# Fitting a minibinder to NADH-quinone oxidoreductase

The surface this binder covers on NADH-quinone oxidoreductase from Bacillota combines a short helical stretch, carrying both hydrophobic and charged side chains, with a long neighbouring loop. The binder, 75 residues long, meets it with three strands and a helix.

Target sequence, possibly one domain of the protein: MNEERIVNGELTSSPETLLQDMRALRDQAEFAFNRLLDVTAVDRGDAFELLYRLNSWTTNRDLVVRLRVPMTEPRLPSVSGLWAAALFGEREVQDMFGIEFMGHPDPRPLLVLEEGFGFFPLRKSYQLPGRPGQSNRR

Starting binder: MSFRELIEEGLDLFTEEERRELEKKIEEYERRYGGIDLDRPFMFRLARRIGNKIVVLVVRKNLDGRIIFRKYINN

Computed backbone of the complex, before any changes:
Amino acid sequence: MNEERIVNGELTSSPETLLQDMRALRDQAEFAFNRLLDVTAVDRGDAFELLYRLNSWTTNRDLVVRLRVPMTEPRLPSVSGLWAAALFGEREVQDMFGIEFMGHPDPRPLLVLEEGFGFFPLRKSYQLPGRPGQSNRR
Amino acid sequence: MSFRELIEEGLDLFTEEERRELEKKIEEYERRYGGIDLDRPFMFRLARRIGNKIVVLVVRKNLDGRIIFRKYINN
Repeated sequence: MNEERIVNGELTSSPETLLQDMRALRDQAEFAFNRLLDVTAVDRGDAFELLYRLNSWTTNRDLVVRLRVPMTEPRLPSVSGLWAAALFGEREVQDMFGIEFMGHPDPRPLLVLEEGFGFFPLRKSYQLPGRPGQSNRR
Repeated sequence: MSFRELIEEGLDLFTEEERRELEKKIEEYERRYGGIDLDRPFMFRLARRIGNKIVVLVVRKNLDGRIIFRKYINN
């Protein structure tokens, strides 16, 4: 991991390099990002953008790690092996967007209390031109 | 503590109507499938459509015992 890759408190990664980057960010002494504060996602239309908020209580630094996954192949490695805090956040993102976190030890969906609603309610595809009826997603 | 009490104490983010609907849905779930073990981690959601908006309510208990209330609105 090279400090030059961090620009304005952000680092761009990829599904292919995510675990290598995240392991280096956690384990290298100059970084020591020992806390994962949040995992979120944004539907950008042609891709999902994943955002990981990291913090180091050792160096007192914050970092946002960003990556894009194609809408057609919405999968990336789980980081729950690096920070247990990812376990529930990744499950929530999976449930809302349908993004698969490979290697997640407990990928069960959230307990769904509604009936007849679509599985991935935060995807923009509910609002594509020509607006599919909401009932056809049940 | 029951899920009803949890929701009533939970959040300024949920309207009174949202809290009542969530309570009703949890009671229906518990009648059908049995209770949710509040002493262990849990995660559940309620999605609903209001006009052109999709509102998703999430209540979860993390591994560290913290209770998290989230409200998503997707236009």

Every structure and every effect on binding described here comes from computation, not from experiment. Each candidate is made from the current lead and compared with it, beginning with the starting binder.

## 1. What does Ile54→Tyr do in the binder's second strand?

Result: The edit is predicted to diminish binding. Binder Ile54 rests against target Phe117 and Tyr126. Another aromatic ring might seem a natural partner, but the candidate cannot be placed reliably on the target. Tyrosine may be too bulky or polar here.

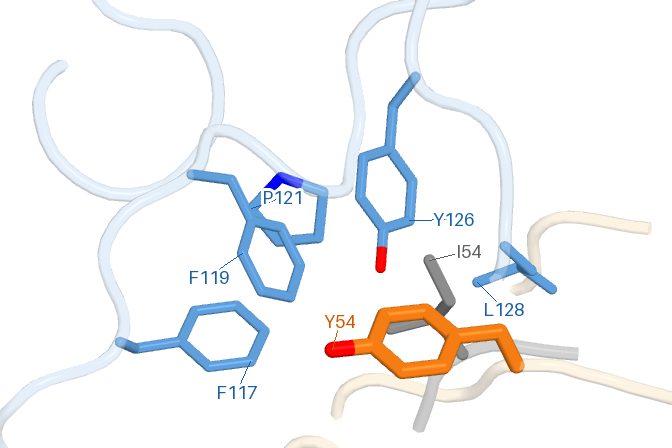
Ile54→Tyr near target Phe117, Pro121, Tyr126 and Leu128, with the old side chain gray, the new one orange and target residues blue. Dashes in these pictures mark polar contacts in a single prediction; the text goes by what most predictions agree on, which may be fewer bonds.

## 2. How does Arg70→Lys fare in the third strand?

Result: It is predicted to be harmful. Binder Arg70 forms a salt bridge with target Glu92. Lysine keeps the charge, yet the binding arrangement becomes uncertain, suggesting that arginine's reach and broad hydrogen-bonding tip matter too.

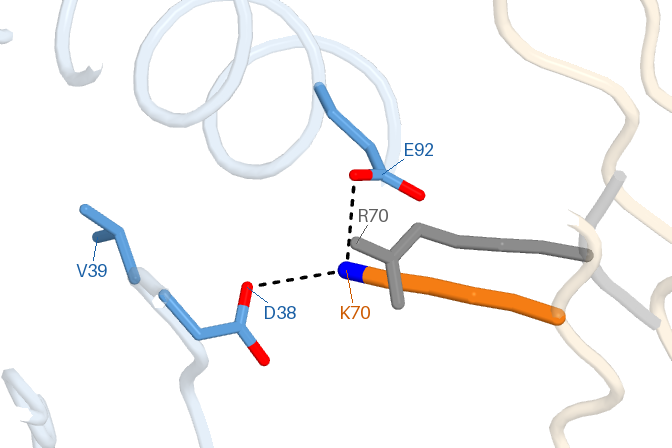
Arg70→Lys beside target Asp38, Val39 and Glu92.

## 3. What follows from Arg45→Tyr in the first strand?

Result: The edit is predicted to be harmless, with no clear gain either. Binder Arg45 makes salt bridges with target Asp95 and Glu114 and pairs its backbone with Leu111 and Leu113. Tyrosine instead hydrogen-bonds to Asp95 and lies against Glu92, Met96, Leu110 and Leu111.

The binder shifts: its Tyr29 and Ile36 lose their contacts, while its Arg48 and Arg60 form salt bridges with target Glu114 and Asp38, respectively. Gains may offset losses, and the current lead stays.

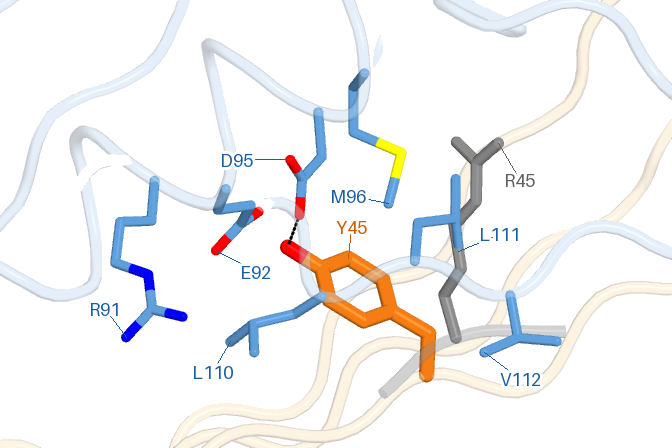
Arg45→Tyr among target Glu92, Asp95, Met96, Leu110 and Leu111.

## 4. What is the combined effect of Ile36→Met/Phe44→Leu/Ile54→Lys?

Result: Together they are predicted to diminish binding. In the current lead, loop residue Ile36 touches target Leu111, and first-strand Phe44 covers Leu111 and Leu113. The candidate has no dependable placement. Shrinking Phe44 or bringing a charge toward target Phe117 and Tyr126 could be costly, but the edits cannot be separated.

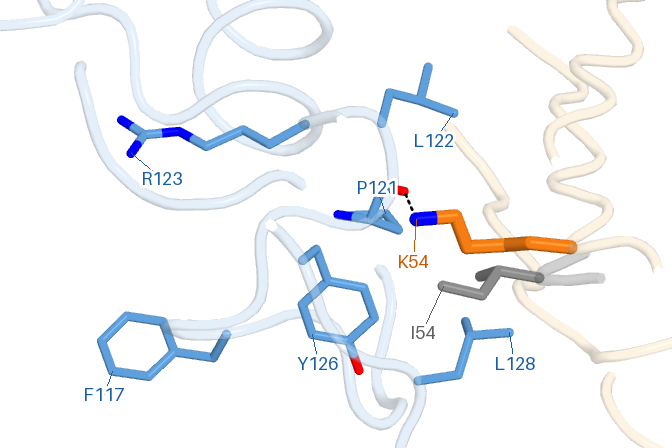
Ile54→Lys with target Phe117, Pro121, Tyr126 and Leu128.

## 5. How does the third strand respond to Tyr72→Lys?

Result: This change is predicted to be harmful. Binder Tyr72 hydrogen-bonds to target Glu92 while its ring contacts Met96 and Leu122. Lysine could pair with the acid but offers no flat hydrophobic face, which may be why no convincing complex emerges.

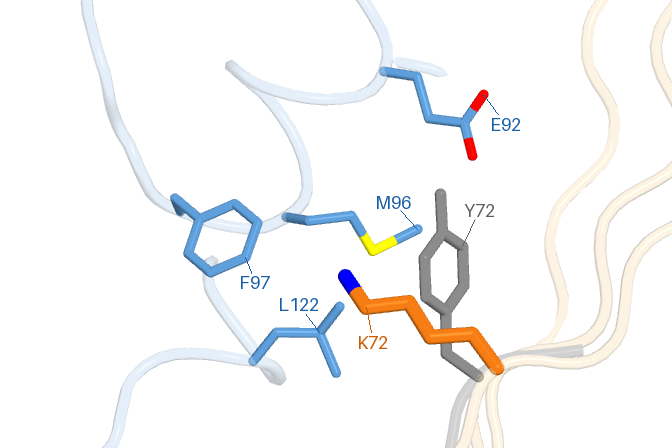
Tyr72→Lys laid onto the earlier design's pose, near target Glu92, Met96 and Leu122.

## 6. What happens with Leu46→Arg in the first strand?

Result: Arginine is predicted to diminish binding. Binder Leu46 sits against target Leu113 and Glu114. A salt bridge to Glu114 looks plausible, but the model cannot settle the candidate's position. Compact hydrophobic contact with Leu113 may be worth more than an added charge.

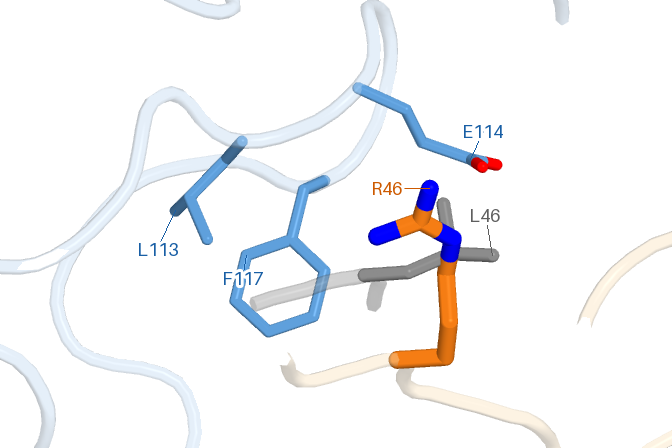
Leu46→Arg next to target Leu113, Glu114 and Phe117.

## 7. Where does Gly10→Ala/Tyr29→Ala/Asn52→Gly take the design?

Result: The combination is predicted to be harmful. Binder Gly10, in the first helix, has no steady target contact, and loop residue Asn52 only grazes target Arg131. Tyr29, in the second helix, covers target Leu111 and Leu113. Losing that ring is the likeliest reason the complex becomes doubtful, though this candidate does not isolate it.

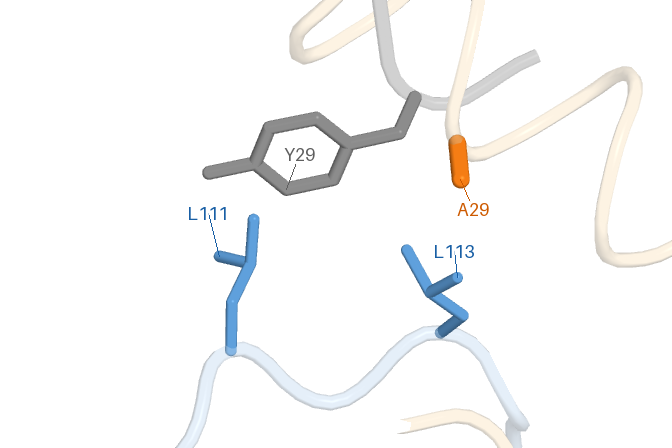
Tyr29→Ala laid onto the earlier design's pose, near target Leu111 and Leu113.

## 8. What comes of Phe44→Asp/Leu63→Ile/Arg70→Glu?

Result: These edits are predicted to diminish binding, and no trustworthy arrangement appears. Aspartate replaces the binder's ring over target Leu111 and Leu113, while glutamate reverses the charge facing target Glu92. Either could hurt. Loop residue Leu63, which touches target Phe88, changes more mildly, but its share is unknown.

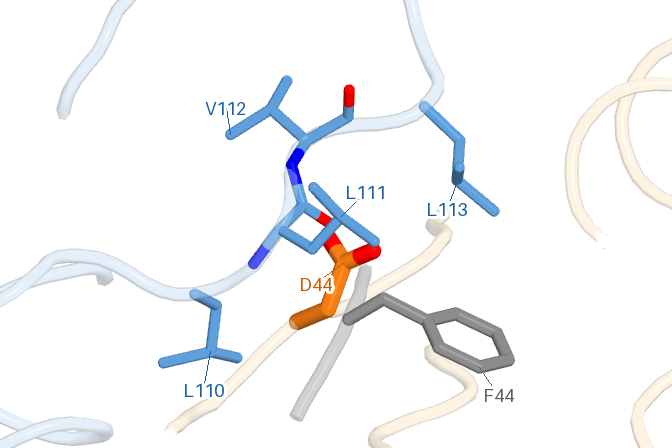
Phe44→Asp laid onto the earlier design's pose, beside target Leu110, Leu111, Val112 and Leu113.

## 9. What does Asn62→Asp do in the second strand?

Result: The edit is predicted to be helpful. Binder Asn62 only brushes target Phe88, whereas aspartate settles against it; elsewhere, binder Ile36 loses touch with target Leu111. An acid is no obvious partner for an aromatic ring, so the contacts do not fully explain the gain. This candidate becomes the current lead.

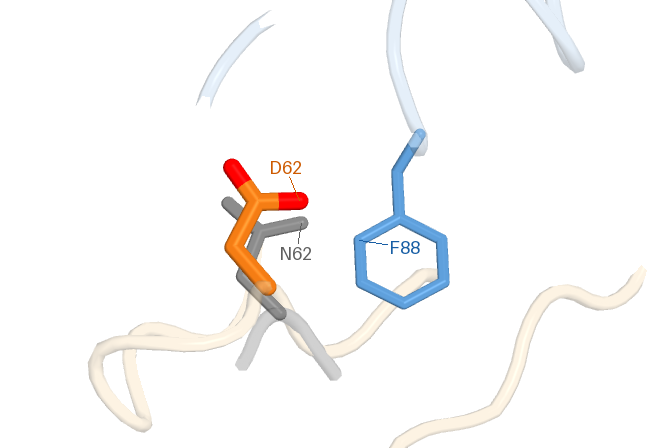
Asn62→Asp beside target Phe88.

## 10. How does Met43→Asn/Phe44→Leu/Arg70→Asp compare?

Result: The trio is predicted to be very harmful. First-strand Met43 lies among target Phe88, Arg91, Glu92 and Leu110, with its backbone bonded to Leu111. Binder Arg70 now bridges to both target Asp38 and Glu92. Reduced hydrophobic bulk at 43 and 44 and an acid facing acids could each help explain why the candidate finds no secure position.

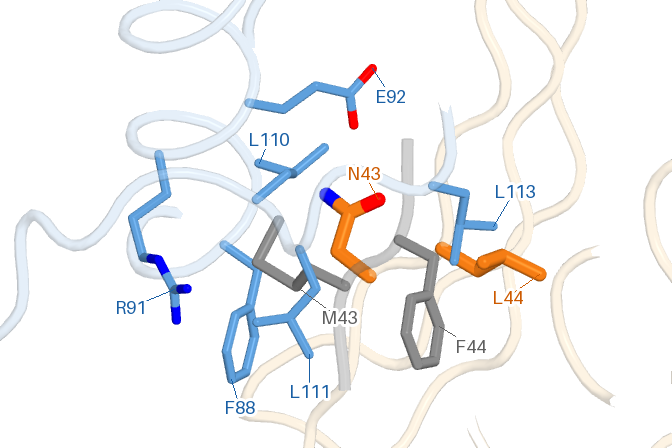
Met43→Asn/Phe44→Leu laid onto the earlier design's pose, near target Phe88, Arg91, Leu110, Leu111 and Leu113.

## 11. What is the effect of Lys25→Glu/Ala47→Leu/Leu63→Pro?

Result: This set is predicted to boost binding. In the binder's second helix, Glu25 largely gives up lysine's contact with target Leu113. First-strand Leu47 reaches target Pro121 in place of alanine's contacts with Glu114 and Phe117, and Pro63 still touches Phe88.

The binder shifts, bringing its Tyr33 against target Val112. Its Phe44 leaves target Leu113, and its Arg45 loses the backbone bond to Leu113 and the salt bridge to Glu114. No single edit can take the credit, and all three carry forward into the current lead.

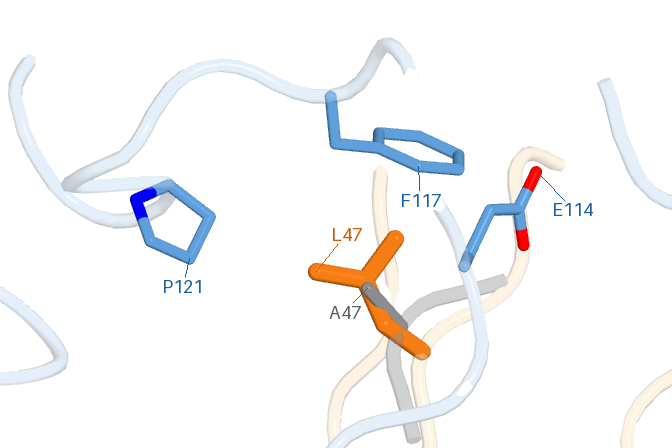
Ala47→Leu with target Glu114, Phe117 and Pro121.

## 12. What difference does Ile54→Leu make?

Result: Leucine is predicted to boost binding greatly. In the current lead, binder Ile54 contacts target Tyr126 and Leu128. Leucine keeps these and adds Phe117 and Pro121, while binder Leu47 gains a backbone hydrogen bond to target Glu114.

The isomers differ in where they branch, so this hydrophobic hollow appears to select for shape, consistent with tyrosine's earlier predicted loss. The candidate takes over as the current lead.

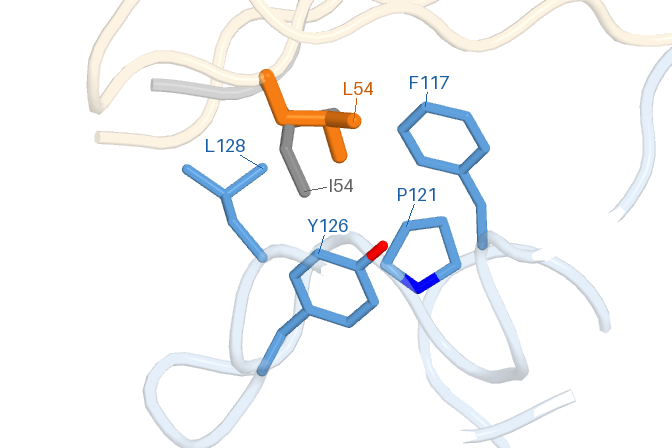
Ile54→Leu among target Phe117, Pro121, Tyr126 and Leu128.

## 13. How does Leu46→Met play out?

Result: Methionine is predicted to be harmful. Binder Leu46 presses on target Leu113, but methionine merely skims Leu113 and Glu114. As with arginine, a longer, more flexible chain seems a poor substitute for leucine's branched end.

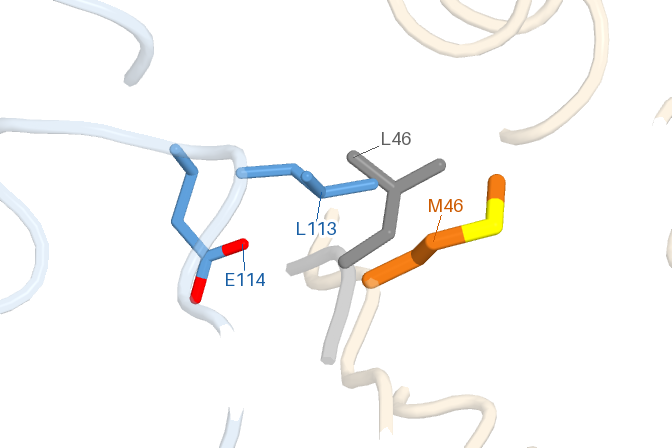
Leu46→Met beside target Leu113 and Glu114.

## 14. What does Tyr29→Glu do in the second helix?

Result: It is predicted to diminish binding sharply. Binder Tyr29 now covers target Leu113 and hydrogen-bonds to Glu114. Glutamate loses both interactions and puts a negative charge near Glu114, probably adding repulsion. Binder Tyr33 also leaves target Leu111, and binder Met43 trades target Phe88 and Arg91 for Asp95 and Leu111.

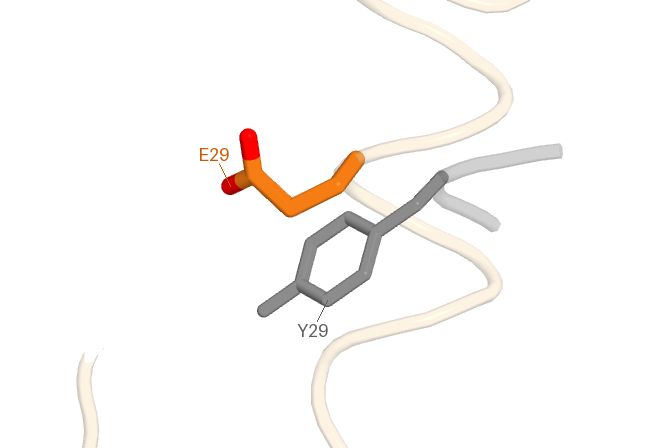
Tyr29→Glu, with the old binder laid onto the new pose and no target residue close enough to be drawn.

## 15. What follows from Arg48→Ser in the first strand?

Result: The edit is predicted to be very harmful. Both side chains make only glancing contact with target Phe117, so local contacts do not explain it. Farther away, binder Pro63 gains target Leu87, but binder Asp62, Tyr72 and Asn74 lose contacts with target Phe88, Met96 and Arg123, respectively. Arginine may support the interface indirectly.

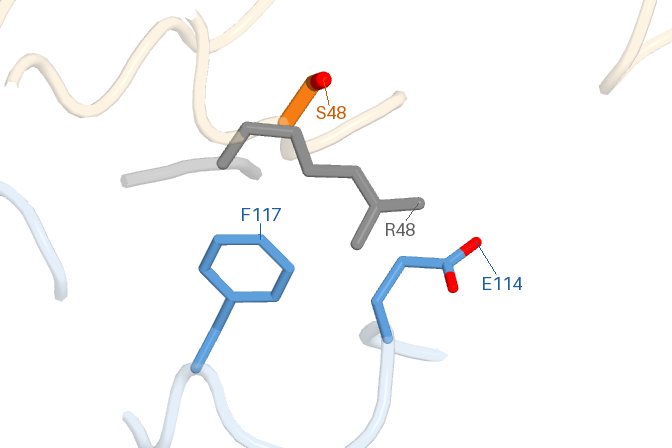
Arg48→Ser near target Glu114 and Phe117.

## 16. How does Tyr33→Met/Met43→Trp/Arg70→Met fare?

Result: The combination is predicted to diminish binding severely, leaving the complex poorly defined. Binder Tyr33, in the second helix, covers target Leu111 and Leu113 and hydrogen-bonds to the Val112 backbone. Methionine lacks its ring and hydroxyl, tryptophan may crowd position 43, and Met70 cannot form salt bridges with target Asp38 and Glu92. Their individual costs are unknown.

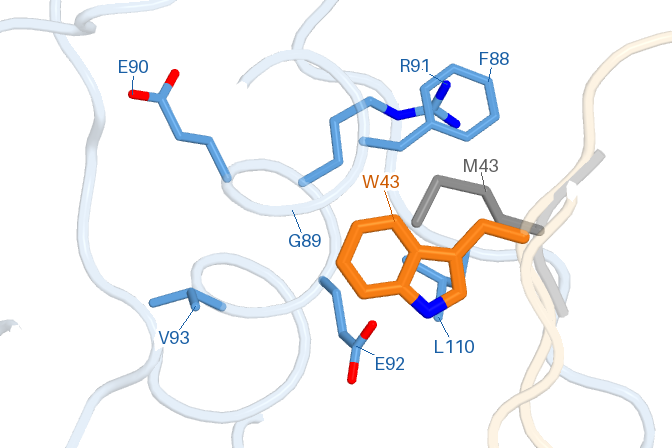
Met43→Trp laid onto the earlier design's pose, near target Phe88, Arg91, Glu92 and Leu110.

## What this target wants from a binder

The best design overall is candidate 12, carrying Lys25→Glu/Ala47→Leu/Ile54→Leu/Asn62→Asp/Leu63→Pro. Its interface is modelled with confidence, and it is predicted to bind far better than the start.

Final binder: MSFRELIEEGLDLFTEEERRELEKEIEEYERRYGGIDLDRPFMFRLLRRIGNKLVVLVVRKDPDGRIIFRKYINN

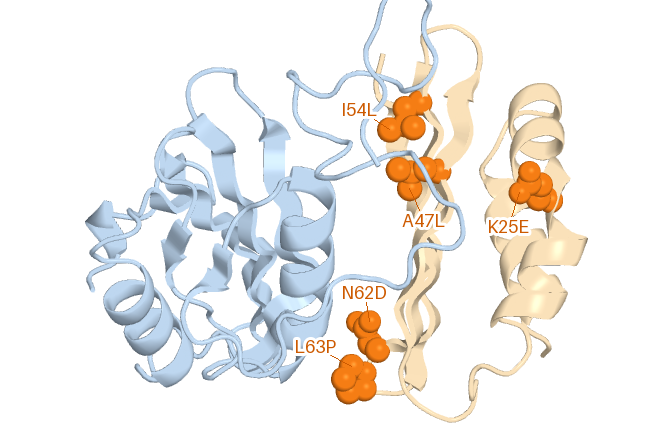
The whole final complex, with the target pale blue, the binder pale orange and side chains that differ from the start as orange spheres.

The predictions favor a binder strand, residues 43 to 47, that hydrogen-bonds along the target loop from Leu111 to Glu114. Hydrophobic side chains surround it: binder Tyr29, Tyr33, Phe44 and Leu46 cover target Leu113, and Met43 meets target Phe88 and Leu110. Leucine at binder position 54 is preferred for the hollow formed by target Phe117, Pro121, Tyr126 and Leu128.

Facing the target's acids, the predictions favor arginine at 70 for Asp38 and Glu92, and tyrosine at 72 for Glu92 and the nearby hydrophobic surface. They also favor Arg48 and Asp62, for less clear reasons, while position 45 accepts arginine or tyrosine in the starting design.

The predictions argue against an acid at 29, tyrosine at 54, serine at 48, lysine at 70 or 72, and longer chains at 46. Warnings against replacing Tyr33, Met43 or Phe44 are less certain, because they rest only on combined edits.